A leucine on a helix of the target sits at the heart of this binding site, with side chains from all the heavy-chain loops of an antibody Fv gathered around it. Next to it is an arginine, and about a turn back along the helix is a glutamate. The target is the Rho-binding antiterminator from a Gammaproteobacteria bacterium. All structures and binding effects described here are computed, and none has been measured.

Target sequence: MTTDYHPIGCDQHSVLELLALRQVPVEVQAITDDGAPSTCSGRVSDLLTRGGAEYLVVRDAGGQTTSIRLDRLVTISRRDGDVLWRRESVV

Starting Fv: VH: QVQLQQSGPRLVRPSQTLSLTCAISGDSKSNVNIVESWIRQSPSRGLEWLGRTMLQPTWKNYYAVSVKSRITVNPDTSRNQFTLQLNSVTPEDTALYYCARTEILIDRGEENTYWGQGTLVTVSS VL: QSALTQPASVSGSPGQSITISCTGTSSDPRLLAPVSWYQQHPDKAPKVLLYDVSKRPSGVSSRFSGSKSGNTASLTISGLQAEDQADYHCSSDLSEDRLVFGGGTKLTVL

A model of the two together, with the target as the first chain:
């Protein structure tokens, strides 16, 4: 089975680890498997590895989790709009 | 409430290894991410972060570029402590050394940070 | 990275409000967040007053508040008291291997 997962750079990954460490409340902009935009809100609760890919876990106030593959992330912001993480452009 | 007690030598000769221990006592919270850090303070450089070990979910170590080739920070959960080892010291390593532990509640994000009392380490021949 | 810039000293009278600034050398807001503030009395370890810009740990007086605008974070102390006379430091957690402190601000209560 072939995966199209592309790991993100170390500096970008480091920021995500700090967000999870601190359980930061965020708004996440991402893309779906079909390329459509998606959003979710909650606290960054974890980073996990499954099936050769890595995921950002976001937990909302009700305890529901959303797992977002790291190479699908576009931006992560505080709820006041302050951008905390942005996907790096490929040259 | 968590309390940190530092121990280690106050005088170290140049080229030797500085080793400090930070003992943890009191009522640690469960369900937390943990950061255990070493910071030093000198009149010429102020507060300077040296490194940390983070539990989330496994222990990972991170060090300041300025000391990365010489430093090790180790958690020691079985003894309720963590340690600093700084190799090949010079007089420029003379400083007041602090340990700190931060507990961050999972799913809540509330942080509490505890500091040791400080250890003045002199590096002199 | 380069130091966060704080004023070397500030002063105020009891009952007044004062503000201490902490400015990064870059205009990118991500480089200044998260910001923490520390109080340090003579011969004592630093104590965290605020983390993540504005959040107070348990036991810290509500007289201490924080904000951020652009690349500048601010600590505000309201109802100034004699025991507030201390050094104040800011820090920014830039990445897992890069945490930087400001140069510190000496607060004198007159």
């Amino acid at each position: 089975m072939t995966t199209d997962y592309h790991p993100i750079g170390c500096d970008q990954h480091s920021v995500l680890e700090l967000l999870a460490l601190r359980q930061v409340p965020v708004e996440v902009q991402a893309i779906t498997d079909d390329g459509a935009p998606s959003t979710c809100s909650g606290r960054v609760s974890d980073l996990l590895t499954r099936g050769g890919a890595e995921y950002l876990v976001v937990r909302d106030a009700g305890g529901q989790t959303t797992s977002i593959r790291l190479d699908r992330l576009v931006t992560i912001s505080r709820r006041d709009g302050d951008v905390l993480w942005r996907r790096e452009s490929v040259v | 409430q968590v309390q940190l007690q530092q121990s280690g030598p106050r005088l170290v000769r140049p080229s030797q290894t500085l080793s400090l221990t930070c003992a943890i006592s009191g009522d640690s919270k469960s369900n937390v991410n943990i950061v255990e850090s070493w910071i030093r303070q000198s009149p010429s450089r102020g507060l300077e972060w040296l490194g940390r070990t983070m539990l989330q979910p496994t222990w990972k170590n991170y060090y300041a570029v300025s000391v990365k080739s010489r430093i090790t920070v180790n958690p020691d959960t079985s003894r309720n402590q963590f340690t600093l080892q700084l190799n090949s010291v010079t007089p420029e390593d003379t400083a007041l050394y602090y340990c700190a532990r931060t507990e961050i509640l999972i799913d809540r994000g509330e942080e509490n940070t505890y500091w040791g009392q400080g250890t003045l380490v002199t590096v002199s021949s | 990275q380069s130091a966060l810039t704080q004023p070397a000293s500030v002063s105020g009278s009891p009952g007044q409000s004062i503000t201490i600034s902490c400015t990064g050398t870059s205009s990118d807001p991500r480089l200044l967040a998260p910001v923490s503030w520390y109080q340090q009395h003579p011969d004592k370890a630093p104590k965290v007053l605020l983390y993540d810009v504005s959040k107070r740990p348990s036991g810290v007086s509500s007289r201490f508040s924080g904000s951020k605008s652009g690349n500048t974070a601010s600590l505000t102390i309201s109802g100034l008291q004699a025991e507030d006379q201390a050094d104040y430091h800011c820090s920014s957690d830039l990445s897992e291997d890069r945490l930087v402190f400001g140069g510190g601000t000496k607060l004198t209560v007159l």

Binder residues carry the label VH or VL and are numbered sequentially along each chain, without an antibody numbering scheme. The leucine is target Leu21, and its charged neighbours are Arg22 and Glu17. Each step mutates the current lead, meaning the best design so far, and is judged against it.

The first step is VL E96I, in CDR-L3. The glutamate hydrogen-bonds to target Ser14 and lies against Ser14, Glu17 and Leu18, with its charge close to that of Glu17. Computed binding goes up sharply, and the variant becomes the current lead. Isoleucine makes a backbone-to-backbone hydrogen bond with Ser14 and extends the packing to Leu21, while VL Ser95 gains contact with target Val15. The likely benefit is twofold: repulsion between acids disappears, and a nonpolar side chain covers a largely nonpolar patch of helix.

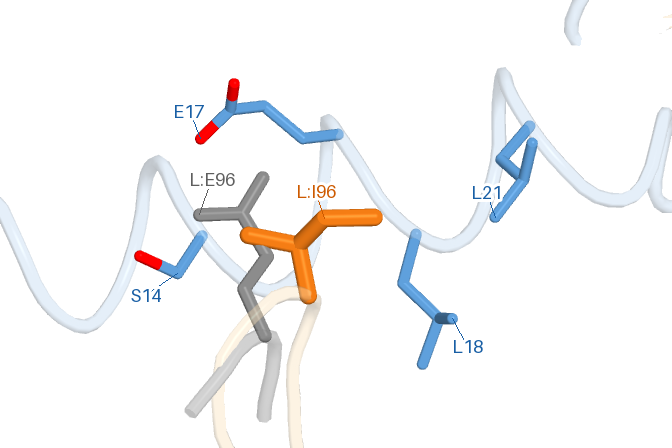
VL E96I beside target Ser14, Glu17, Leu18 and Leu21, with the old side chain in gray, the new one in orange and target residues in blue. In every panel, a dashed line is a polar contact in that particular model; the text counts only contacts that most of the models share.

In CDR-H3, VH D107S replaces an aspartate that forms a salt bridge with target Arg59 and backbone hydrogen bonds with Gln23 and Arg43. The variant underperforms in silico and is set aside. Serine preserves the backbone bonds but has no charge to offer Arg59, so the missing salt bridge is the probable cost.

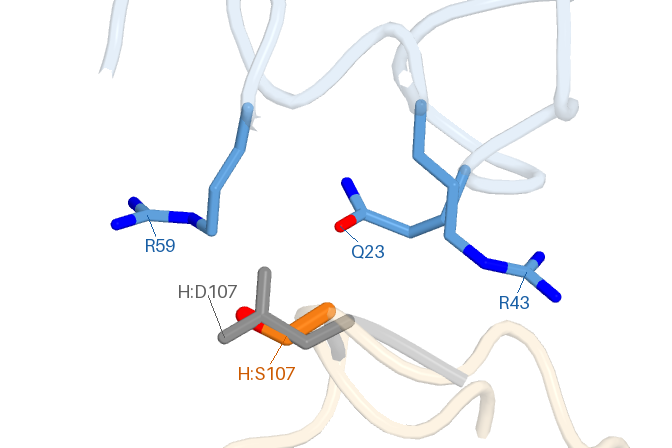
VH D107S with target Gln23, Arg43 and Arg59.

Next door, VH I106N changes an isoleucine that only grazes target Gln23. The mutation is predicted to impair binding severely, and the isoleucine stays. Asparagine touches Gln23 just as lightly, so the contacts do not explain the loss. One possibility is that a nonpolar side chain here helps hold CDR-H3 in shape.

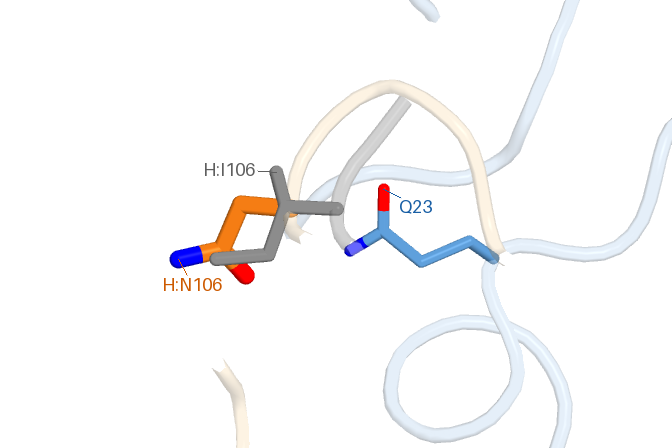
VH I106N next to target Gln23.

The following step pairs VH V35A with VL D97N. The valine, in CDR-H1, rests against target Leu21, and the aspartate, in CDR-L3, has only marginal contact with target Ser14. Computed binding goes down, and neither mutation is kept. Alanine still reaches Leu21, and contacts even appear elsewhere: VH Asn33 bonds to the backbone of target Ala20, VH Ile104 meets Gln23, and VH Asp107 packs against Arg59. Thinner cover over Leu21 could be responsible, but its effect cannot be separated from that of removing the VL charge.

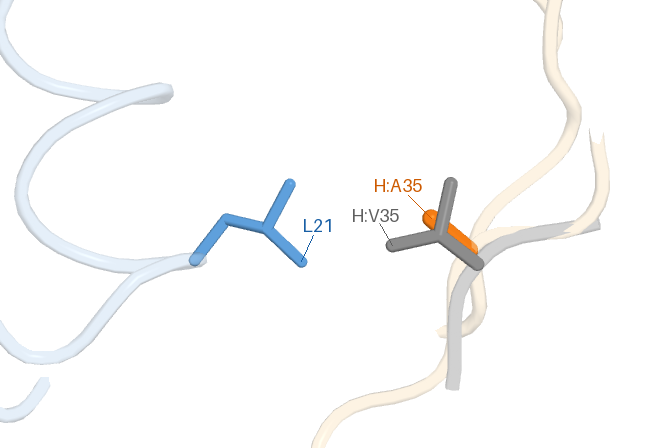
VH V35A beside target Leu21.

VH D107W returns to the aspartate that pairs with target Arg59 and bonds through its backbone to Gln23 and Arg43. This mutation is predicted to diminish binding and is dropped. Tryptophan retains the backbone bonds and lies against target Arg59 and Gly63. As with serine, the salt bridge is gone, and the added surface apparently cannot make up for it.

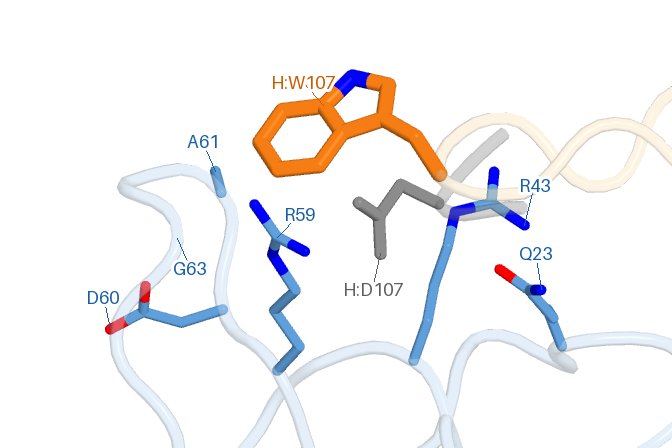
VH D107W with target Gln23, Arg43, Arg59, Asp60, Ala61 and Gly63.

In CDR-H2, VH M54V alters another of the side chains that surround target Leu21. The variant outperforms the current lead in silico and takes its place. Valine contacts Leu21 as methionine did, so no new partner accounts for the gain. A short, branched side chain may fill this space while giving up less freedom of motion than a long, flexible one.

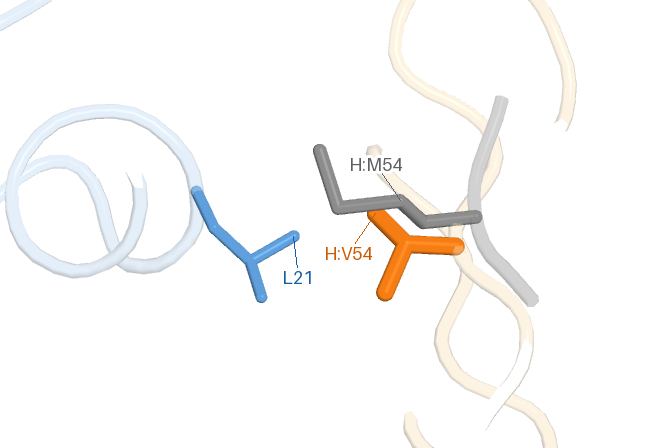
VH M54V beside target Leu21.

VL I96R puts a positive charge in place of the isoleucine, which now touches target Ser14, Glu17 and Leu21 and shares a backbone hydrogen bond with Ser14. Computed binding goes down steeply, so isoleucine is retained. Arginine keeps only the packing against Glu17 and forms no salt bridge with it. In addition, VH Tyr62 loses its hydrogen bond to Glu17, and VL Ser95 parts from target Val15. Although an opposite charge might seem a natural partner for Glu17, the long side chain appears to unsettle this whole part of the interface.

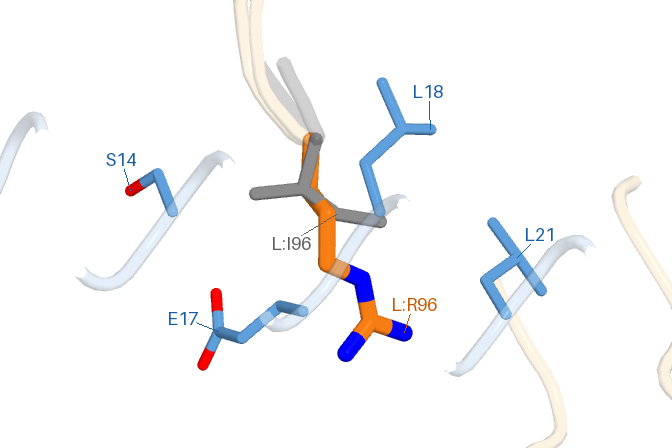
VL I96R among target Ser14, Glu17, Leu18 and Leu21.

The framework mutation VL Y51F removes the hydroxyl from a tyrosine that just brushes target Arg22. Predicted binding is essentially unchanged, and the current lead stands. Phenylalanine makes the same faint contact, which suggests that the hydroxyl contributes little to recognition.

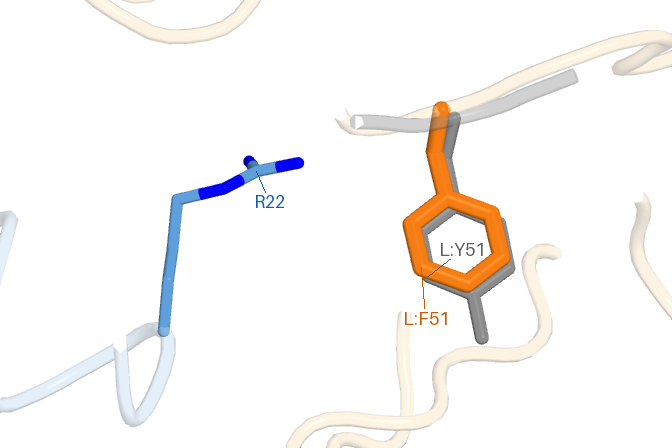
VL Y51F near target Arg22.

Another step combines VH N33L in CDR-H1 with VL A33E in CDR-L1. The asparagine sits against target Leu21 and hydrogen-bonds to its backbone, while the alanine lies at the fringe of target Arg78 and Leu84. Together the mutations are predicted to impair binding, and both are discarded. Leucine touches Leu21 and Gln23 but cannot supply the hydrogen bond. Glutamate reaches Leu84 but comes close to the like charge of target Asp82, and VH Ile104 loses contact with target Arg22. Any of these costs could contribute, and the step does not distinguish them.

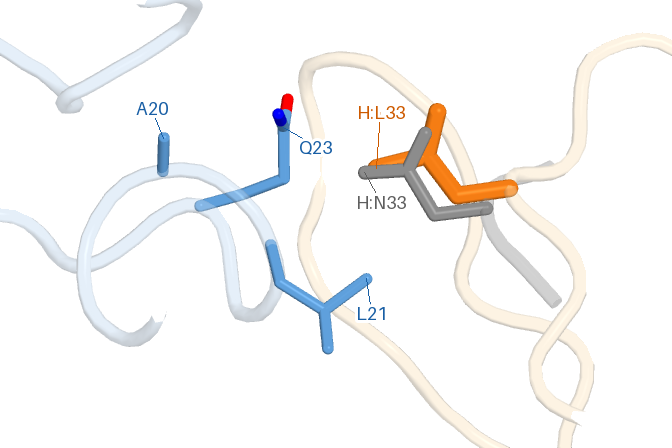
VH N33L with target Ala20, Leu21 and Gln23.

VH I106L exchanges the isoleucine that skims target Gln23 for its isomer. The two designs perform about equally in silico, and isoleucine remains. Leucine lies more fully against Gln23, to no evident advantage. Taken with the asparagine variant, this suggests that nonpolar character matters more here than exact shape or contact with Gln23.

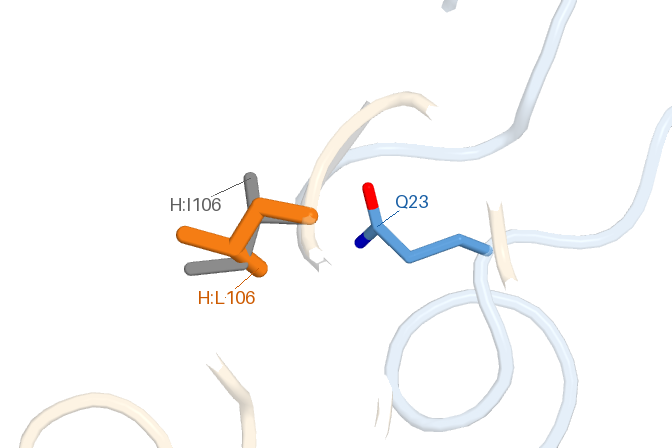
VH I106L next to target Gln23.

Two prolines are replaced together in VH P57N and VL P34F. The first, in CDR-H2, has no lasting contact with the target, and the second, in CDR-L1, leans on target Arg22. The pair is predicted to improve binding, and both mutations pass into the current lead. Asparagine hydrogen-bonds to target Asp46. Phenylalanine settles among target Leu18, Leu19, Arg22, Val24 and Leu84, and the neighbouring VL Ala33 gains a backbone hydrogen bond to target Arg78. An aromatic ring is well suited to such a mostly nonpolar patch, and removing proline also relaxes constraints on the backbone. Both mutations offer plausible gains, but neither is tested alone.

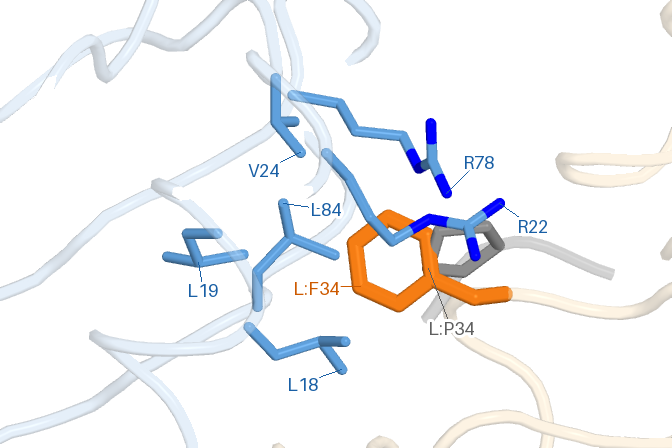
VL P34F among target Leu18, Leu19, Arg22, Val24, Arg78 and Leu84.

VH E110V removes a CDR-H3 glutamate that has no consistent partner on the target. Computed binding holds level, and the mutation is not adopted. Valine also stays clear of the target, which probably explains why so different a side chain is tolerated.

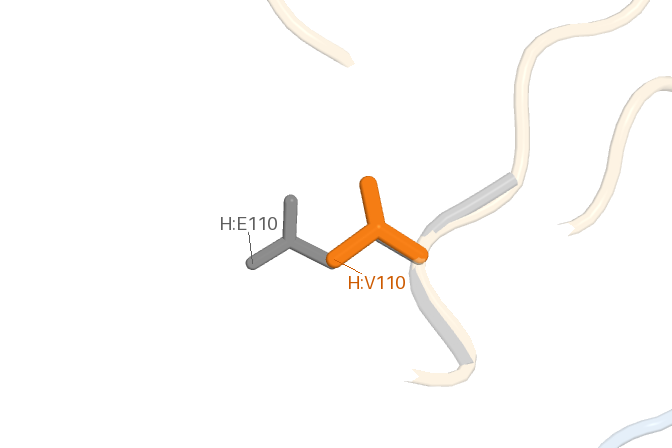
VH E110V, with no target residue near enough to be drawn.

With VH N57R, the asparagine that hydrogen-bonds to target Asp46 becomes an arginine. The variant roughly matches the current lead in silico, and asparagine is carried forward. Arginine forms a salt bridge with Asp46, and VL Arg30 picks up contact with target Leu84. The attraction may be offset by the cost of ordering a long side chain and stripping water from both charges.

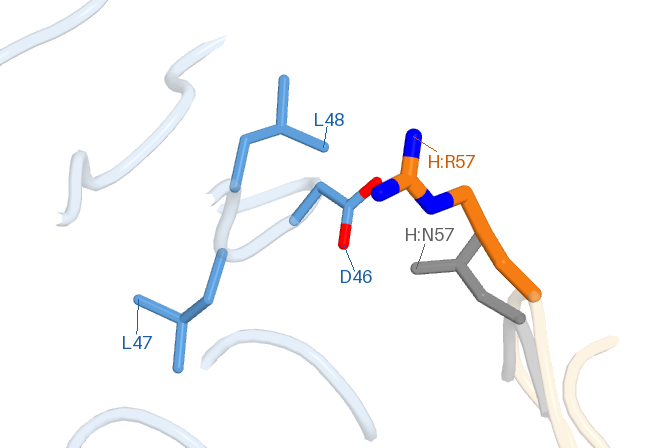
VH N57R with target Asp46, Leu47 and Leu48.

VL I96V trims a carbon from the isoleucine that covers target Ser14, Glu17 and Leu21. There is no appreciable change in predicted binding, so the current lead keeps isoleucine. Valine holds the backbone-to-backbone bond with Ser14, still lies against Ser14 and Glu17, and touches Leu18 in place of Leu21. Both residues are nonpolar and branch at the beta carbon, and that shared shape may count for more than which leucine they reach.

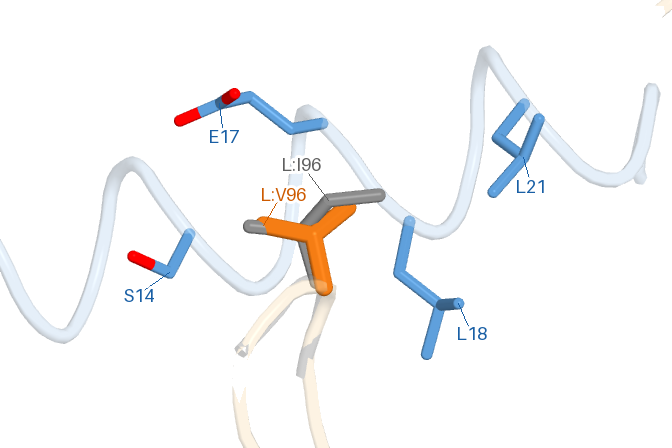
VL I96V among target Ser14, Glu17, Leu18 and Leu21.

VH D107E lengthens the acid that pairs with target Arg59 and makes backbone bonds to Gln23 and Arg43. Computed binding stays about where it was, and aspartate is kept. Glutamate preserves all these interactions and adds some packing against Arg59. Since either acid serves, whereas serine and tryptophan fall short, negative charge appears to be the important property.

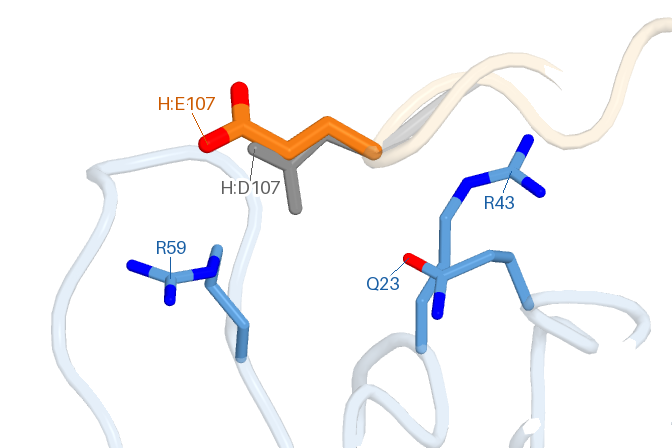
VH D107E with target Gln23, Arg43 and Arg59.

VH R108D reverses the charge of a CDR-H3 residue whose backbone hydrogen-bonds to target Arg43. The predicted effect is negligible, and the current lead is unchanged. Aspartate makes the same bond and gains no salt bridge with Arg43. The position seems to act through its main chain, leaving the side-chain charge with little influence.

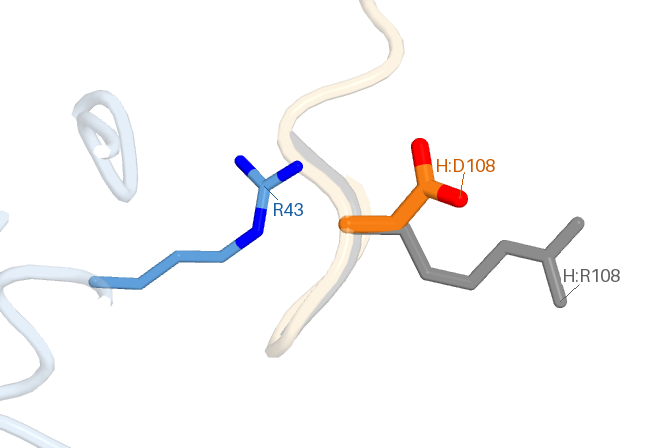
VH R108D beside target Arg43.

VL I96L shifts the branch point of the isoleucine that rests on target Ser14, Glu17 and Leu21. This variant underperforms in silico and is not taken up. Leucine retains a backbone hydrogen bond to Ser14, but its packing is confined to Glu17 and Leu18. VL Ser95 loses contact with target Val15, as it did with arginine here, although VH Lys60 gains a salt bridge to Glu17. Being nonpolar is apparently not enough: branching close to the backbone probably helps seat CDR-L3 against the helix.

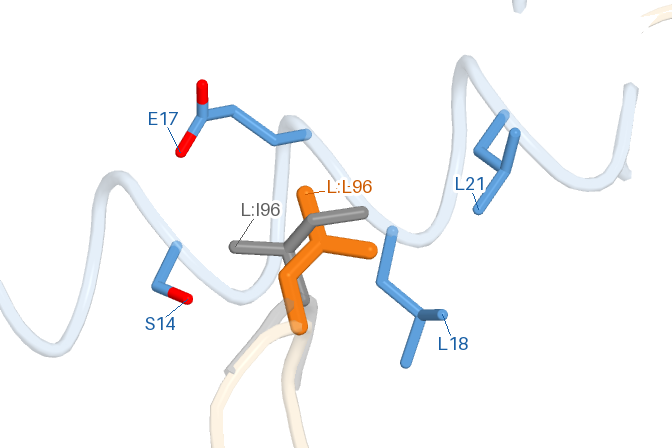
VL I96L among target Ser14, Glu17, Leu18 and Leu21.

The best design overall carries VH M54V and P57N together with VL P34F and E96I. It far outperforms the starting Fv in silico, and its interface is predicted with confidence.

Final Fv: VH: QVQLQQSGPRLVRPSQTLSLTCAISGDSKSNVNIVESWIRQSPSRGLEWLGRTVLQNTWKNYYAVSVKSRITVNPDTSRNQFTLQLNSVTPEDTALYYCARTEILIDRGEENTYWGQGTLVTVSS VL: QSALTQPASVSGSPGQSITISCTGTSSDPRLLAFVSWYQQHPDKAPKVLLYDVSKRPSGVSSRFSGSKSGNTASLTISGLQAEDQADYHCSSDLSIDRLVFGGGTKLTVL

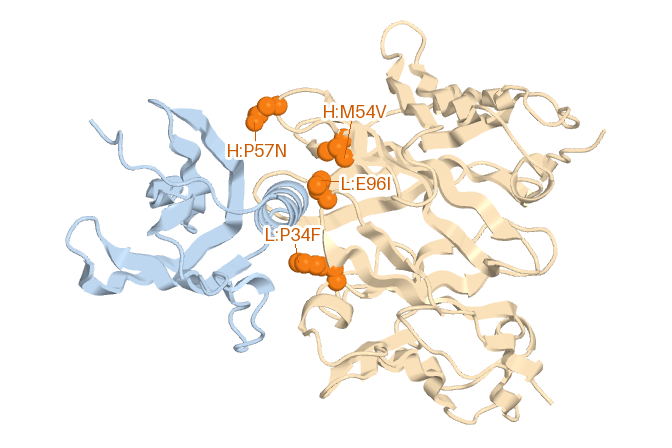
The whole final complex, with the target in pale blue, the binder in pale orange and side chains that differ from the start as orange spheres.

Against this target, the predictions favor closely fitted nonpolar cover for the helix that bears Leu18 and Leu21. VL 96 does best with a beta-branched side chain, either isoleucine or valine. Valine is preferred to methionine at VH 54, where it joins VH Asn33, Val35 and Ile104 around target Leu21. Phenylalanine at VL 34, reaching toward target Leu19, Val24 and Leu84, is favored in combination with a partner for target Asp46 at VH 57, where asparagine and arginine do equally well.

Around this core, the favored designs meet the target's arginines with acids. VH 107 calls for aspartate or glutamate opposite Arg59. VH Glu111 and VL Asp93 pair with Arg22, and VL Asp52 with Arg78, although no step tests these bridges. VH 106 should stay nonpolar despite its slight contact, whereas VH 108, VH 110 and VL 51 accept the replacements tried. The predictions argue against glutamate, arginine or leucine at VL 96, asparagine at VH 106, and loss of the charge at VH 107. Less certainly, because the evidence comes from paired mutations, they also discourage shrinking VH Val35, neutralizing VL Asp97, giving up the hydrogen bond of VH Asn33, or placing an acid at VL 33 beside target Asp82.